# Minibinder variants against a Streptomyces LuxR-type protein

The target is an HTH luxR-type domain-containing protein from Streptomyces.

Target sequence: MISIAVVAGDPVTGEGAVWCLRRYPGLNVLPQEEHRHADVVLMITAEVTEETMLLMESVSARSTRPAMGIVLVTGHIGEAHLLRAVHHGLRGVMWRQDSTYDRIVEAVRGVAEGGAALPPPVQGTLVDHLLAVQRDVLAPLGLTTSGLEAREVDVLRLLAEGLDTTEIARKLNYSERTIKNILSVMMNRLGLRNRTHAVAYALRSGTL

Starting binder: SMSPKEQKKILKEFIKEVDMISDLLLRSALKDPKRAKREAKAFKKALEEIENSKLSFKEKLLKVFQNFVKVLEIFNS

All structures and binding effects described here are computed, not measured.

## 1. I21L and S28E

Q: What do I21L and S28E, both in helix 1, do to the starting binder?

A: The variant comes out behind in the prediction, so the starting binder remains the template. L21 keeps target L130 but trades L126 and H129 for L83 and V86. E28 retains serine's hydrogen bonds to the target's L118 backbone and Q123, while losing A116. Either mutation could be responsible.

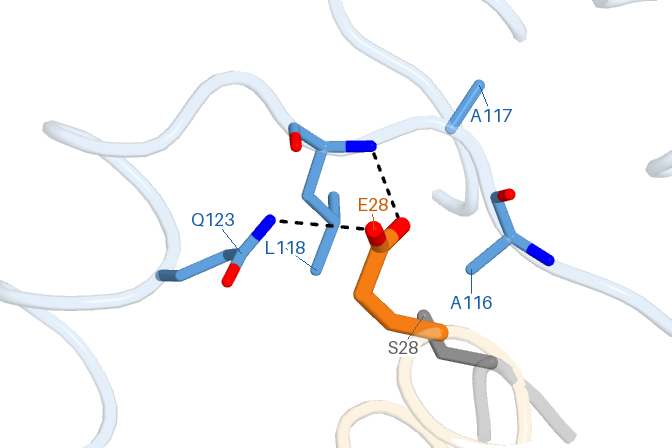
S28E beside target A116, L118 and Q123, with the old side chain gray, the new one orange and target residues blue. These views use one predicted model apiece and draw its polar contacts as dashes; the description keeps to bonds found in a majority of the models.

## 2. L25M and R27W

Q: How does helix 1 take L25M with R27W?

A: The prediction is about level, and the template stays. Of leucine's target partners Q123, L126 and V127, M25 keeps only V127. W27 lies against the target's G114–A116 loop without arginine's hydrogen bonds, which suggests they are dispensable.

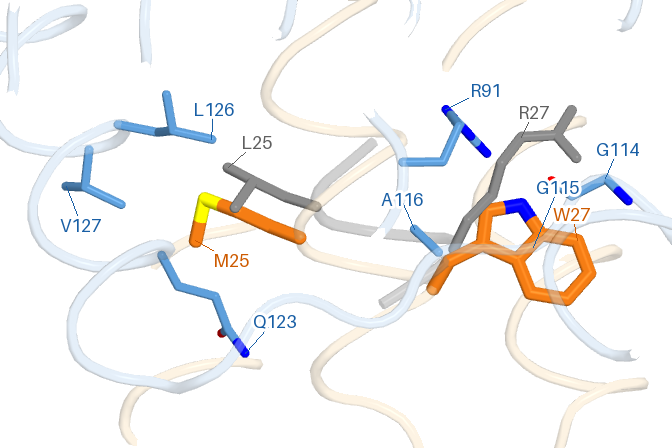
R27W and L25M with target G114–A116, Q123, L126 and V127.

## 3. V18L

Q: Does lengthening a helix 1 side chain with V18L matter?

A: It comes out roughly even in the prediction and is not kept. Leucine rests against target L130, which valine only grazes, but this added hydrophobic contact brings no evident benefit.

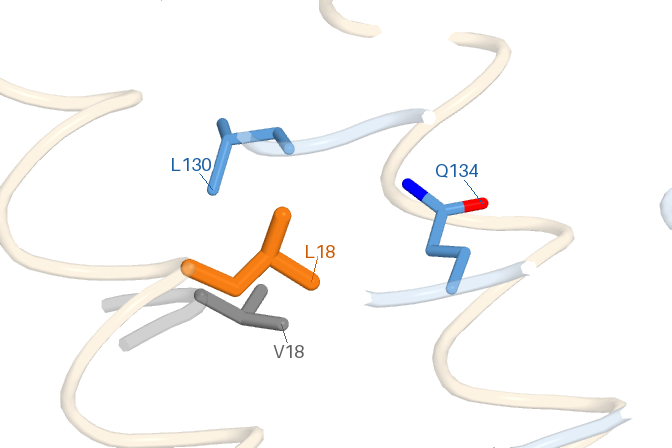
V18L near target L130 and Q134.

## 4. R27A

Q: What if R27A trims the binder's arginine to a methyl group?

A: Variant and template finish about level in the prediction, so R27 stays. Alanine still touches target G115 and A116 but gives up the hydrogen bonds to that loop. The long, charged side chain seems to contribute little.

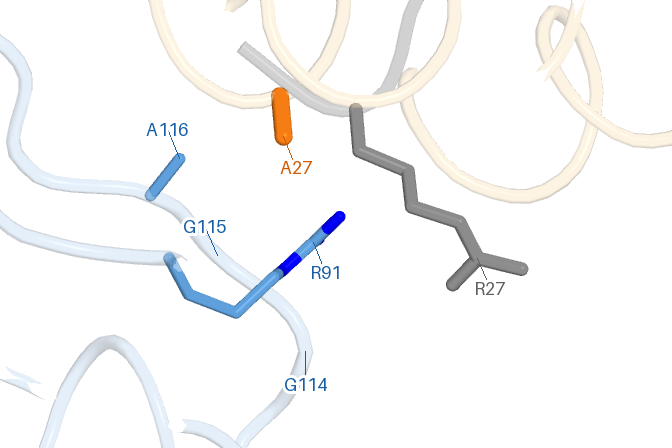
R27A beside target R91 and G114–A116.

## 5. L24F

Q: What comes of placing an aromatic ring in helix 1 with L24F?

A: This mutation comes out far behind in the prediction and is dropped. F24 keeps target V86, R91 and L118 and adds L90, A116 and L126, yet binder S28 loses its hydrogen bond to the target's L118 backbone. The ring may be too bulky for the helix to seat properly.

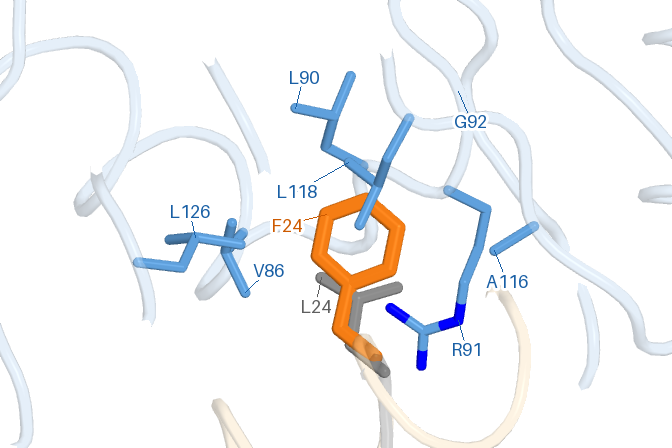
L24F among target V86, L90, R91, A116, L118 and L126.

## 6. R27H

Q: How does histidine compare with the binder's arginine in R27H?

A: Histidine comes out ahead in the prediction and enters the template. It sits against target G115 and A116 without arginine's hydrogen bonds, while binder E17 gains one to target H87. The contacts do not explain the advantage: alanine touches the same residues, and the E17 bond also appears in level variants.

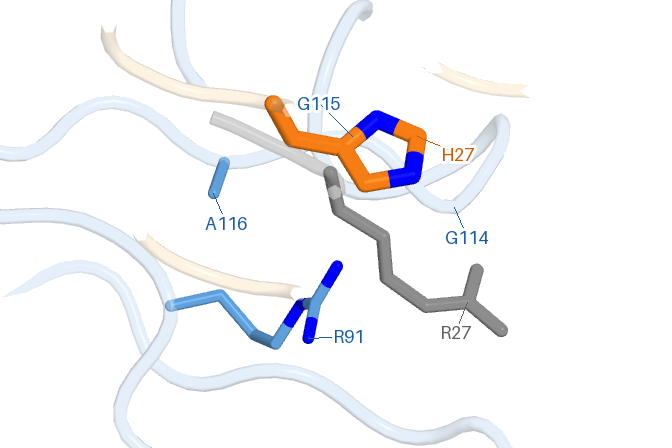
R27H next to target R91 and G114–A116.

## 7. I21R and L61V

Q: What follows from I21R in helix 1 and L61V in helix 3?

A: The prediction puts the pair far behind, and neither is kept. R21 hydrogen-bonds to target H129 and the L126 backbone, but brings a charge where isoleucine meets the hydrophobic L126 and L130. V61 shifts from target V137 to L138 and L141. Burying the charge may be costly, though the two effects cannot be separated.

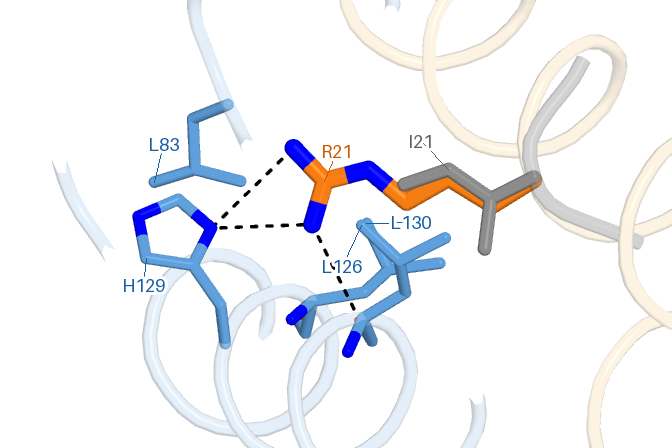
I21R among target L83, L126, H129 and L130.

## 8. H27L and S28L

Q: How do adjacent leucines, H27L and S28L, fare in helix 1?

A: They come out far behind in the prediction, leaving the template unchanged. Like histidine, L27 touches target G115 and A116. L28 contacts target A116, L118 and Q123 but has no hydroxyl to bond with the L118 backbone, a plausible source of the setback.

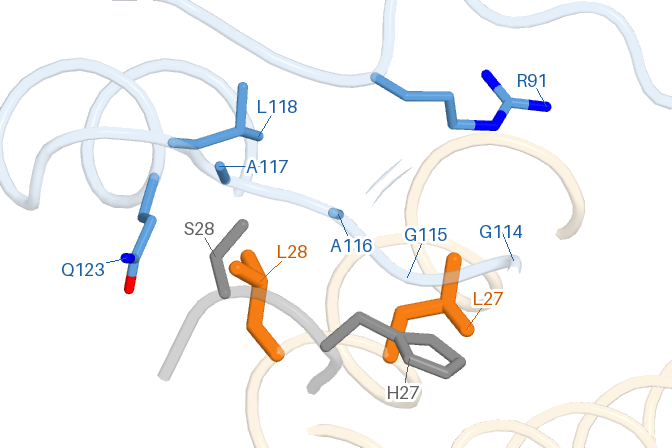
S28L and H27L beside target G114–L118 and Q123.

## 9. F68L and V69Q

Q: What happens when helix 3 receives F68L and V69Q?

A: The variant comes out ahead in the prediction and becomes the template. L68 preserves phenylalanine's contact with target L130. Q69 brushes target Q134, whereas valine has no consistent partner. Added packing elsewhere, on target L126, L143 and T145, may help, but neither mutation can be credited alone.

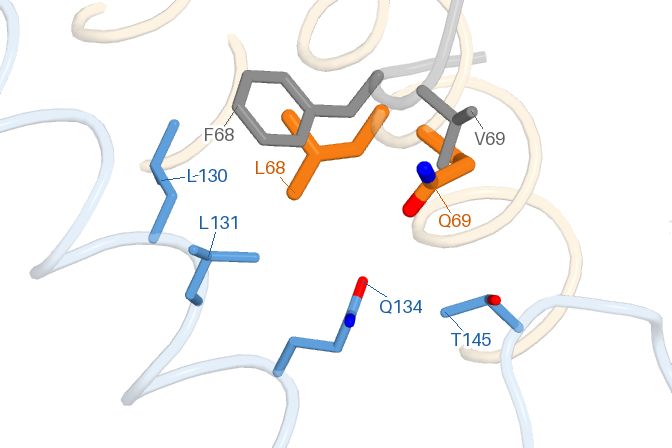
F68L and V69Q with target L130, L131, Q134 and T145.

## 10. F14V and L68F

Q: What about F14V in helix 1 with the helix 3 reversal L68F?

A: Together they come out ahead in the prediction, and both join the template. V14 gives up target V133 and only skims V137, while F68 reaches target L131 as well as L130. Binder Q66 gains a hydrogen bond to the backbone of target T145, which binder Q69 now also touches. These helix 3 gains may outweigh the lost contact.

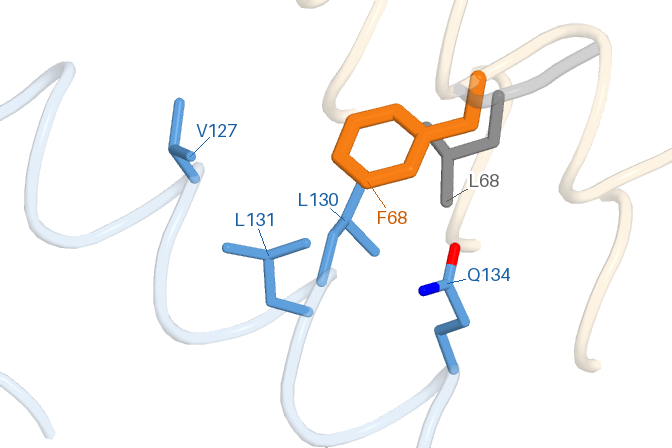
L68F facing target V127, L130, L131 and Q134.

## 11. L25Y and F68Y

Q: How does the binder respond to two tyrosines, L25Y and F68Y?

A: It falls behind in the prediction, so the template holds. Y25 keeps leucine's target partners Q123 and V127, while Y68 retains target L130 but loses L131. A hydroxyl may suit that hydrophobic patch poorly, although Y25 could share the blame.

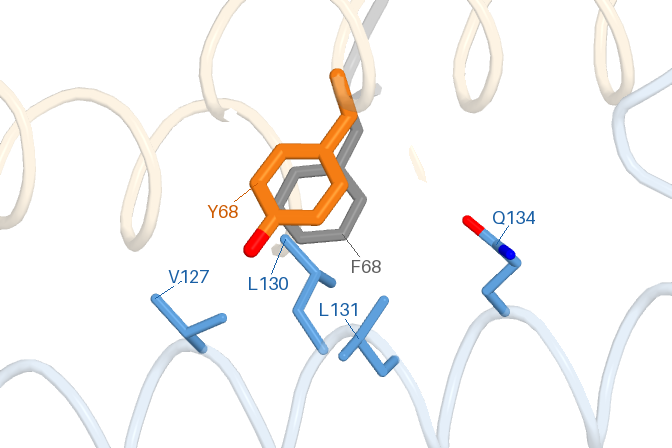
F68Y facing target V127, L130, L131 and Q134.

## 12. L24F and F65N

Q: What does L24F do alongside F65N in helix 3?

A: This pair comes out far behind in the prediction and is set aside. F24 again spreads onto target L90, A116 and L126. N65 forms hydrogen bonds with target Q134 and T145 but loses the ring's packing on V133 and V137. L24F is unfavorable alone in variant 5, so the share due to F65N is unclear.

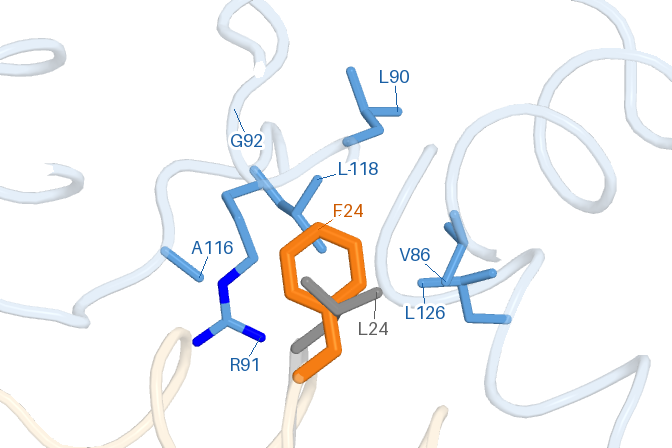
L24F surrounded by target V86, L90, R91, A116, L118 and L126.

## 13. L24N and S28F

Q: Where do L24N and S28F, both in helix 1, leave the design?

A: Far behind in the prediction, so neither carries forward. The polar N24 only grazes target V86, R91 and L118, where leucine nestles. F28 keeps target Q123 but loses both packing and the backbone hydrogen bond at L118. Each mutation plausibly removes an anchor.

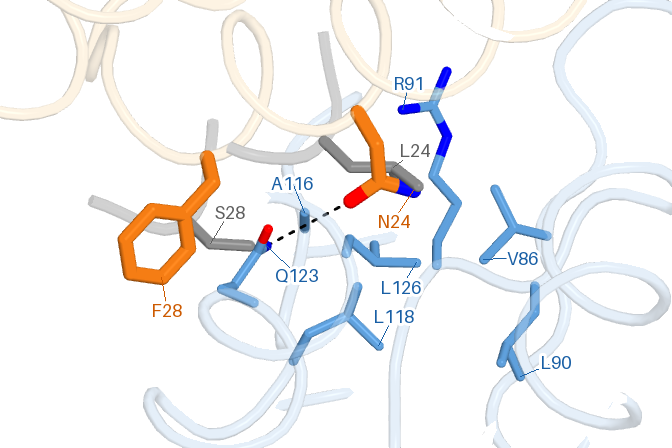
L24N and S28F near target V86, R91, L118 and Q123.

## 14. I21W and F68W

Q: What is the effect of two binder tryptophans, I21W and F68W?

A: In the prediction they come out far behind, and the template stands. W21 adds target L83, V86 and H129 to isoleucine's partners, but binder E17 loses its hydrogen bond to H129. W68 keeps target L130 and loses L131. The large rings may crowd the interface.

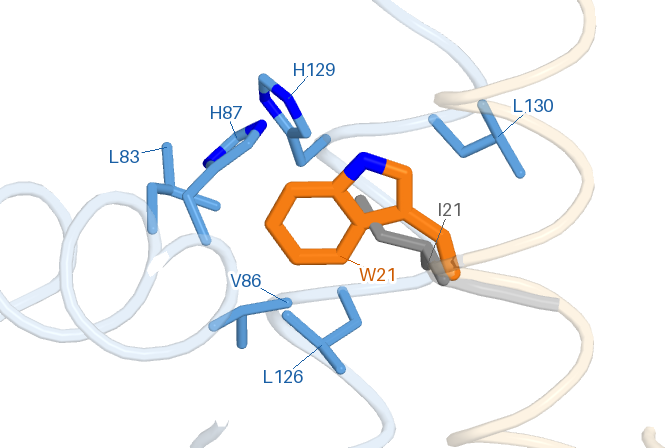
I21W among target L83, V86, L126, H129 and L130.

## 15. L61M

Q: Does the more flexible side chain of L61M change things in helix 3?

A: The prediction is essentially a tie, and L61 stays. Methionine keeps target V137 and adds L141, while binder K58 gains a salt bridge to target E149. Either hydrophobic side chain appears adequate.

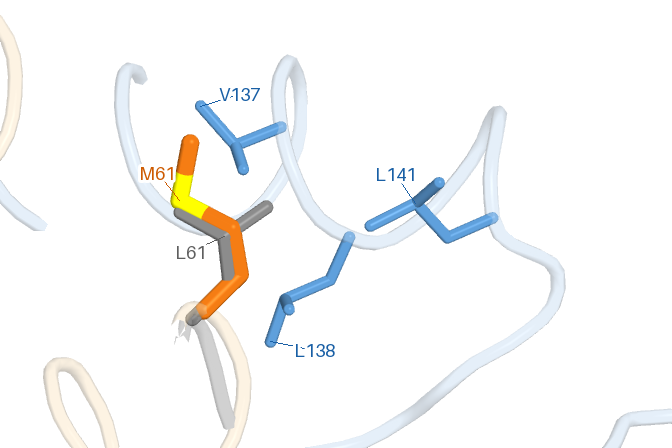
L61M beside target V137, L138 and L141.

## 16. M20I and L62R

Q: How do M20I in helix 1 and L62R in helix 3 perform?

A: They come out about even in the prediction and are not adopted. I20 covers target V86 and H87 as methionine does. R62 keeps target T145 and G147 and adds a hydrogen bond to the T144 backbone. This loop may leave arginine's charge exposed enough to be tolerated.

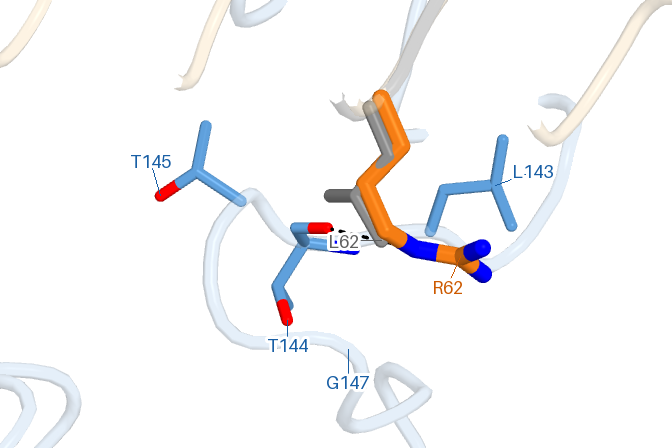
L62R along target L143, T144, T145 and G147.

## 17. E17D and L61E

Q: What results from shortening one binder acid with E17D and adding another with L61E?

A: The variant comes out behind in the prediction and is not retained. D17 hydrogen-bonds to target H87 but no longer to H129. E61 moves from target V137 to L138, and binder L62 and Q66 lose contacts with target T145. Shorter reach, a charge against a hydrophobic surface, or both could be responsible.

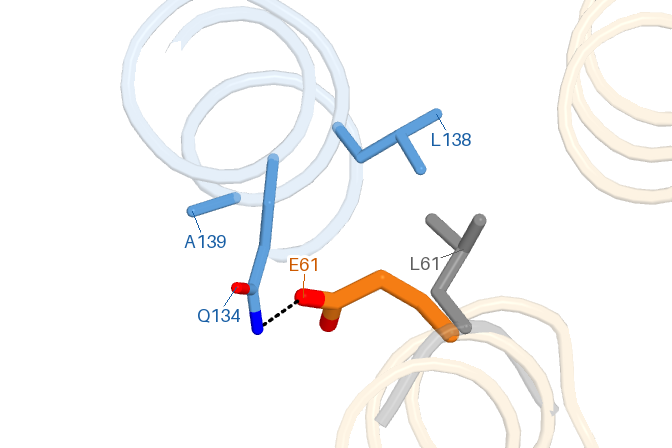
L61E near target Q134, L138 and A139, with the old binder superimposed on the new pose.

## What the target wants

Variant 10 is the best overall. It carries F14V, R27H and V69Q and comes out far ahead of the start in the prediction.

Final binder: SMSPKEQKKILKEVIKEVDMISDLLLHSALKDPKRAKREAKAFKKALEEIENSKLSFKEKLLKVFQNFQKVLEIFNS

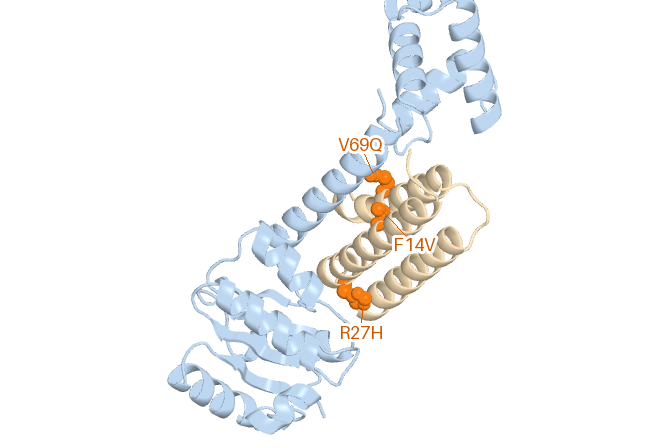
The final complex, with the target pale blue, the binder pale orange and side chains that differ from the start as orange spheres.

In binder helix 1, the predictions favor medium-sized hydrophobic residues: I21 against target L126 and L130, and L24 against target V86, R91 and L118. They also favor a small S28 that hydrogen-bonds to the target's L118 backbone, histidine at binder position 27, and an E17 long enough to bridge target H87 and H129.

In helix 3, the favored binder has leucine or methionine at 61, F65 against target V133, V137 and L138, and F68 against target L130 and L131. Its Q66 and Q69 hydrogen-bond to target T145 and Q134, respectively.

The clearest thing to avoid is phenylalanine at binder position 24. With less certainty, since the evidence comes from paired mutations, the predictions also disfavor charge or great bulk at 21, larger residues at 28, polar ones at 24, 61 or 65, and tyrosine or tryptophan at 68. Fit appears to matter more than touching additional target residues.